Editing a minibinder against ribonuclease VapC

The target is ribonuclease VapC from Thermoproteus, or possibly one domain of it.

Target sequence: MRLAVDTSVVLATLEGTTDALLEYAKRGWRLYITEYNLTEVMYVLCRRLGAEAARRAVERLLNSRTLRPYPAADLHGEAAMCKCRHAISLPDCYTIALARRLNTRALFMREKELEKALKRGELADIVQFV

Starting binder sequence: EEELTEEEKKRKLAFMAEIPLMREFMRVIRRYPDVDLSDILKEVQRELREIIVEAEAEDDYDEYQRKLKRLAKKFKKSVEKKDKEKKKK

Backbone model:
Amino acid sequence: MRLAVDTSVVLATLEGTTDALLEYAKRGWRLYITEYNLTEVMYVLCRRLGAEAARRAVERLLNSRTLRPYPAADLHGEAAMCKCRHAISLPDCYTIALARRLNTRALFMREKELEKALKRGELADIVQFV
Amino acid sequence: EEELTEEEKKRKLAFMAEIPLMREFMRVIRRYPDVDLSDILKEVQRELREIIVEAEAEDDYDEYQRKLKRLAKKFKKSVEKKDKEKKKK
Repeated sequence: MRLAVDTSVVLATLEGTTDALLEYAKRGWRLYITEYNLTEVMYVLCRRLGAEAARRAVERLLNSRTLRPYPAADLHGEAAMCKCRHAISLPDCYTIALARRLNTRALFMREKELEKALKRGELADIVQFV
Repeated sequence: EEELTEEEKKRKLAFMAEIPLMREFMRVIRRYPDVDLSDILKEVQRELREIIVEAEAEDDYDEYQRKLKRLAKKFKKSVEKKDKEKKKK
């Protein structure tokens, strides 16, 4: 099975807030992230750990096949439509666009704007919280 | 399920063994936000590369994990020492 994974889940897993990424990977799930969201992971890690450590962490995620990168260029239209329709971040919209492209769900940490969207009856077919 | 090569399987196991180390580093960094970590992180990265090379040669993930835990403790002590020196000045 496949899942699209948001920046928030990757960072929370590395911080120890959740084991979700590792649990799915151990179960043999194929986990995808857009190159746009991966850039977000890298810059957050860079600010916290420095450039070398950030590069290594992302390299390890990819080399282990724990995350599989997906070209952002293929998703610009779908991400733009998502951003147009919903009051959520652009990075979240790329994750959602990826999930729609792969015909699967998008895995997120709980956040206020996504919860508000769900309460409005939006994105229920796509969003999955850890 | 996509079939992984033997090398990819080994990288996956090694990465999973590294997660506790990453989590400990992040905890220490968040606890001591005012400490300049640049030199400490350079030394930690050097030691980590050596541990990875040894682990690939031995294929012993328990010893790899033990070495990583010692490195995490060393990192924590180095940051705490630098924090104490900063506060004395």

The site is mostly helical. It combines the target's leucines L14, L22, L49 and L61 with arginines such as R48, R56, R60 and R65 and the acids E15, D19 and E52. The starting binder meets it mainly through helix 1, helped by helix 2 and the N-terminal loop.

All structures and binding effects here are predictions from modelled interfaces, not measurements. Each step edits the incumbent, the best design so far, and is compared with it. Edits always name binder residues.

Step 1. E1→H/L4→Y renders the binder less potent in the prediction. In the binder's opening loop, E1 has no stable partner, while L4 rests against target R65. The variant cannot be placed reliably, so a poor fit for the larger ring is only a guess. The starting design remains the incumbent.

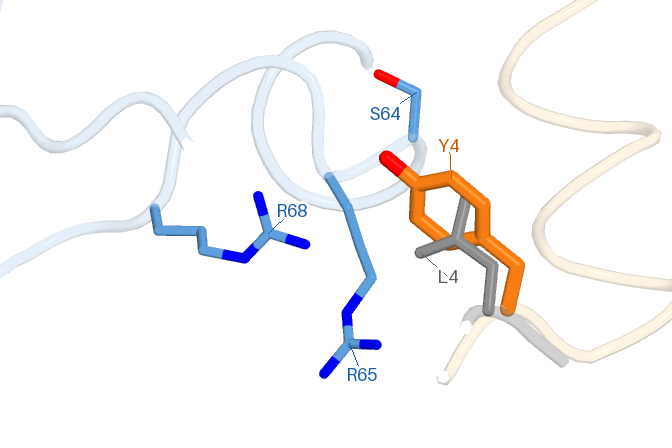
L4→Y beside target S64, R65 and R68, with the old side chain gray, the new one orange and target residues blue. Dashes in these pictures mark polar contacts in a single prediction; the description keeps to bonds found in a majority of the models.

Step 2. The short version for L4→R/L48→I: likely worse binding. Arginine replaces the leucine lying against target R65, which may bring repulsion. Binder L48, in helix 2, has no lasting target contact. With no trustworthy pose to separate their effects, both edits are dropped.

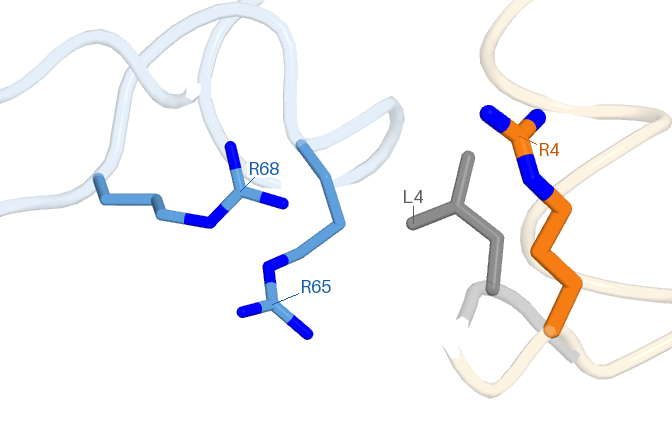
L4→R near target R65 and R68, with the variant overlaid on the earlier design's pose.

Step 3. It would seem that I52→T/Y64→R leaves predicted affinity about where it was. In helix 2, threonine's hydroxyl turns a glancing contact with target R56 into a hydrogen bond, while position 64 in helix 3 loses its faint touch on target R60. Binder E18, Q45 and L48 also gain contacts, without evident benefit. The incumbent stays.

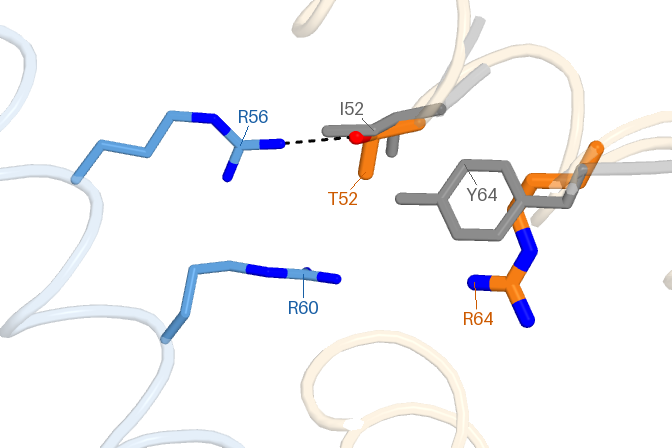
I52→T/Y64→R with target R56 and R60.

Step 4. The E8→Y/F15→Y change hurts predicted binding. Both sit in helix 1: E8 forms a salt bridge with target R65, and F15 nestles among target R60, L61, S64 and T66. No dependable pose emerges. Losing the charge pair or burying a hydroxyl could be responsible, and neither edit is kept.

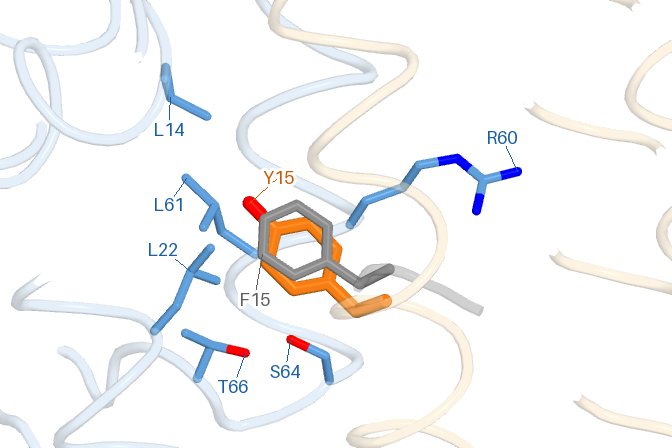
F15→Y among target L14, L22, R60, L61, S64 and T66.

Step 5. What M16→R/E18→P produces in the model is weaker binding. Binder M16 lies against target L22 and K26, and binder E18 pairs with target R60. Arginine would put a positive charge near a lysine, while proline removes the acid and may distort helix 1. The variant's placement is uncertain, and it is discarded.

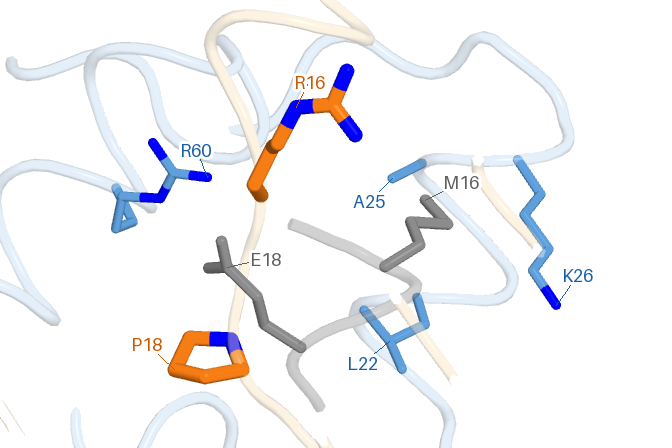
M16→R/E18→P overlaid on the earlier design's pose, with target L22, A25, K26 and R60.

Step 6. E1→V/E2→V/R23→I is predicted to make the binder less potent. Binder E2 pairs with target R68. Binder R23, in helix 1, hydrogen-bonds to the backbone of target T13 and T18 and forms a salt bridge with D19. Aliphatic side chains can do none of this, which may explain why no convincing pose is found. The incumbent holds.

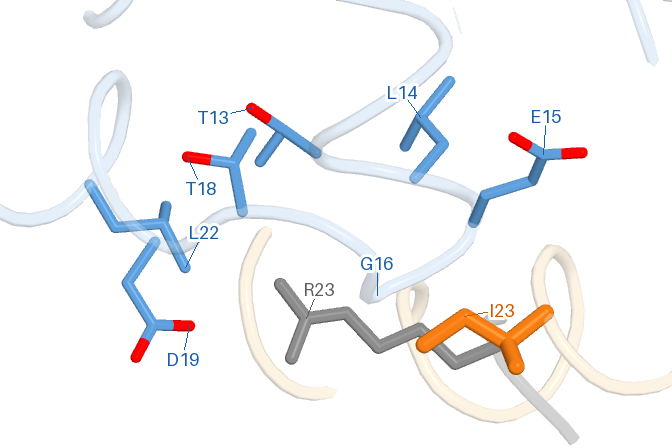
R23→I near target T13, L14, E15, G16, T18, D19 and L22.

Step 7. The short version for R30→E/L41→K: likely better binding. Binder R30 pairs with target E15 but sits close to the like-charged R48; glutamate pairs with R48 instead. In helix 2, L41 only grazes target L49, whereas lysine hydrogen-bonds to its backbone. Either edit could supply the gain, and both enter the incumbent.

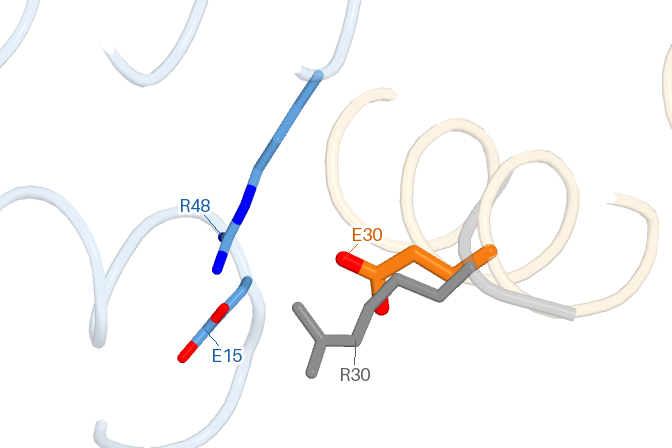
R30→E with target E15 and R48.

Step 8. It would seem that E18→D/L48→V leaves predicted affinity far lower. Aspartate keeps the charge of binder E18 but may be too short to reach target R60. Binder L48 merely brushes target R56, though valine could make helix 2 less stable. No reliable pose is available to settle the matter, and the pair is dropped.

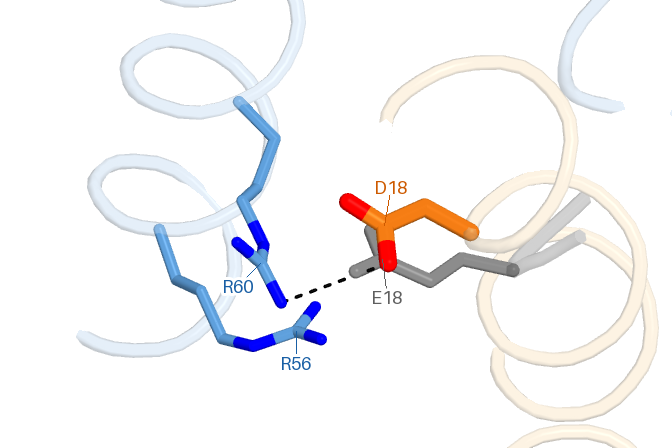
E18→D near target R56 and R60.

Step 9. The K12→V/Q45→Y change is predicted to hurt binding. In helix 1, valine still touches target A25 but loses the lysine's hydrogen bond to its backbone. In helix 2, tyrosine leans on target R56, which glutamine scarcely reaches. The binder's N-terminal end also shifts, with E2 and L4 leaving target R65 and E8 finding new salt bridges. These gains apparently fall short of the losses, and the incumbent stands.

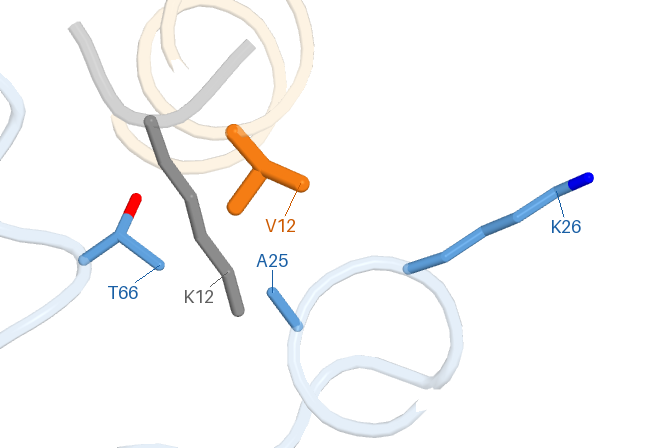
K12→V with target A25, K26 and T66, the old binder overlaid on the new pose.

Step 10. What M22→V/Q45→L produces is tighter predicted binding. In helix 1, valine keeps the methionine's contact with target L14 and gives up A57. Leucine at binder position 45 settles against target E52 and A53, plausibly a better nonpolar fit than glutamine or the bulky tyrosine. Neither edit is tested alone, and both are carried forward.

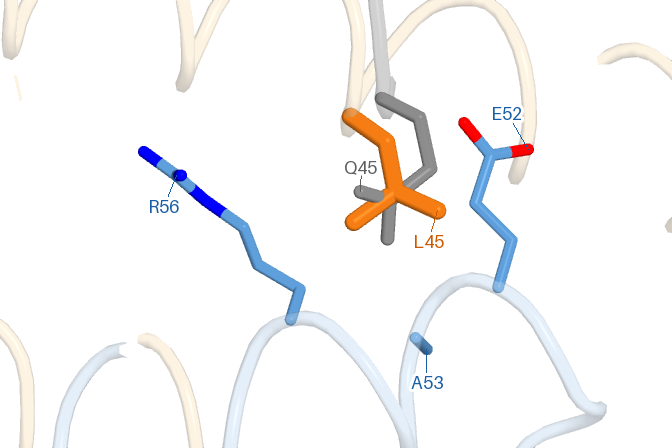
Q45→L with target E52, A53 and R56.

Step 11. E18→K/E30→A renders the binder far less potent in the model. The edits remove the acids that pair with target R60 and R48, and lysine would face R60 with a like charge. That could account for the lack of a credible pose. Neither edit is retained.

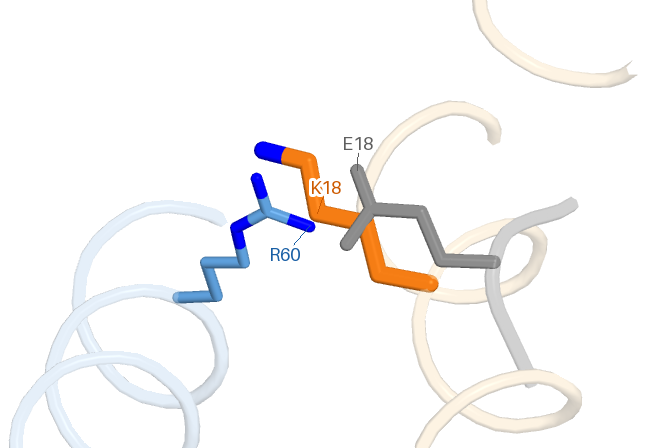
E18→K beside target R60.

Step 12. The short version for R23→Y/F25→R: likely much worse binding. Tyrosine cannot reproduce binder R23's network with target T13, T18 and D19. Arginine puts a charge where binder F25, also in helix 1, lies against the nonpolar target L49. Either may be costly, but the pose is unresolved. The incumbent is unchanged.

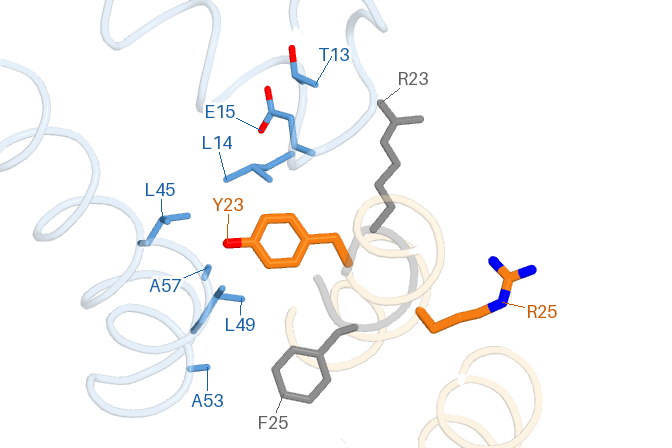
R23→Y/F25→R overlaid on the earlier design's pose, with target T13, L14, E15, L45, L49, A53 and A57.

Step 13. It would seem that R11→L/M16→W leaves predicted affinity lower. Leucine in helix 1 still touches target N63 but loses the arginine's hydrogen bond to that backbone and its contact with S64. Tryptophan adds target L22 to the methionine's A25 and K26, yet binder K12 lets go of A25, perhaps crowded by the ring. Both edits are set aside.

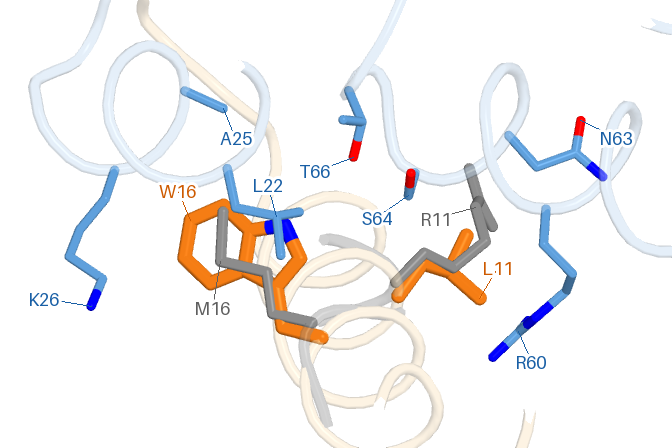
R11→L/M16→W with target L22, A25, K26, R60, N63, S64 and T66.

Step 14. The F15→M/I19→V change is about neutral for predicted binding. Methionine keeps the phenylalanine's contacts with target R60, L61, S64 and T66, and valine, a helical turn along, still meets target L22. Nonpolar character seems to matter more here than exact shape. The incumbent is kept.

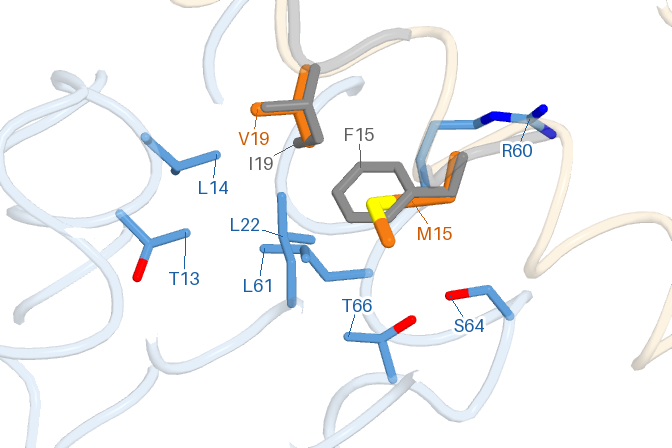
F15→M/I19→V among target T13, L14, L22, R60, L61, S64 and T66.

Step 15. What K42→D/R49→D produces in the model is tighter binding. In helix 2, position 42 makes no persistent contact with either side chain. Position 49 trades a salt bridge with target E52 for one with R56, which binder L45 now also engages. Acids plausibly suit this arginine-rich face, and both edits join the incumbent.

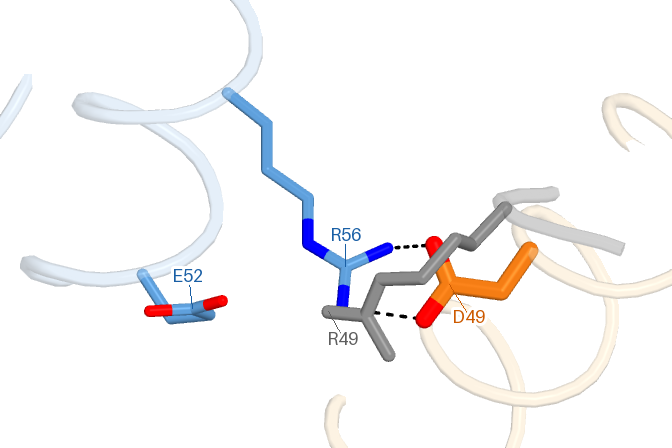
R49→D with target E52 and R56.

Step 16. E30→R/K41→R renders the binder neither more nor less potent, as modelled. Position 30 loses its salt bridge with target R48 and only skims E15. Binder R41 keeps the hydrogen bond to target L49's backbone and also lies against that residue. The bridge therefore looks dispensable, or its loss is offset. The incumbent stays.

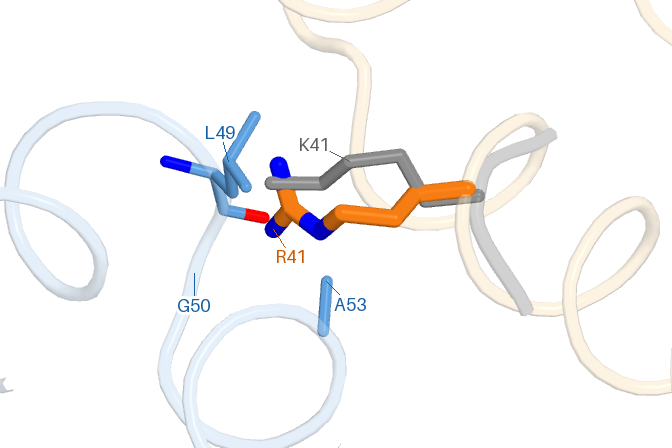
K41→R near target L49, G50 and A53.

Step 17. The short version for R11→E/A14→K/I29→K: likely better binding. All lie in helix 1. Glutamate keeps the contacts with target N63 and S64 and adds a salt bridge to R60. Lysine 14 rests on target R60, which alanine hardly reaches, despite their like charges. Lysine 29 gives up the isoleucine's contact with target L49 and only grazes R47 and R48. Binder F15 also gains target L14 and L22. The new bridge and packing may outweigh the costs, and the edits are adopted together.

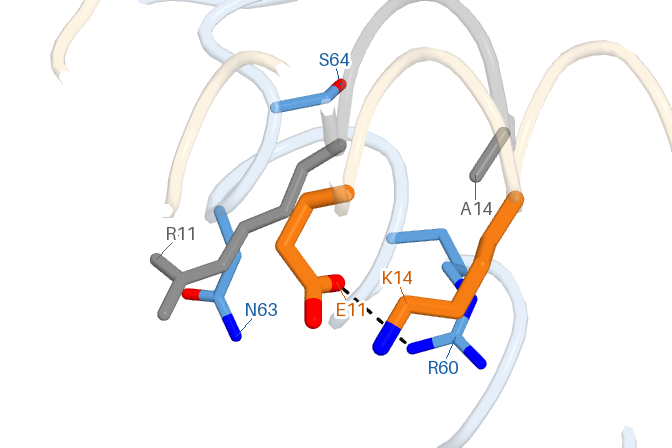
R11→E/A14→K with target R60, N63 and S64.

The best design overall is that of step 17, carrying R11→E/A14→K/M22→V/I29→K/R30→E/L41→K/K42→D/Q45→L/R49→D. It is predicted to bind far better than the start, with a confidently modelled interface.

Final binder sequence: EEELTEEEKKEKLKFMAEIPLVREFMRVKERYPDVDLSDIKDEVLRELDEIIVEAEAEDDYDEYQRKLKRLAKKFKKSVEKKDKEKKKK

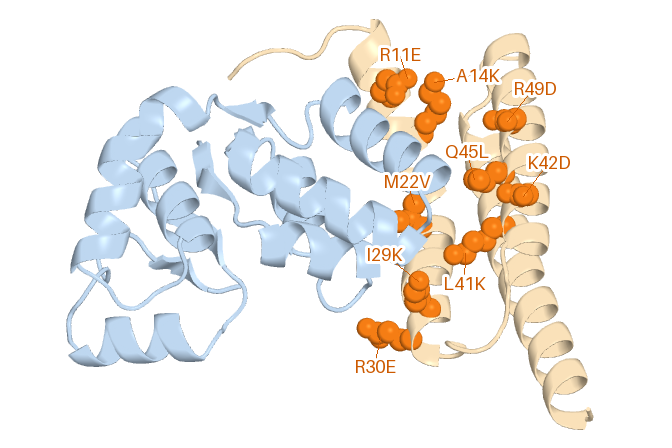
The final complex, target pale blue and binder pale orange, with side chains that differ from the start as orange spheres.

The predictions favor a nonpolar face on helix 1, with binder F15, M16, I19, V22 and M26 covering target L14, L22, L61 and L49. Methionine at 15 with valine at 19 is tolerated, and a moderate-sized leucine suits binder position 45. Around this face they favor acids opposite target arginines: binder E11 and E18 at R60, D49 at R56 and E2 at R68. They also favor keeping binder R23 for target D19 and the nearby backbone, K12 for the backbone of target A25, and L4 against target R65. Charge at binder position 30 seems less decisive.

Every variant that replaces binder L4, M16, E18 or R23 fares worse, so the predictions argue against such changes, including a shorter acid at 18. The same caution applies to a hydroxyl at 15 or a charge at 25. Because edits always come in groups, each of these preferences remains an inference.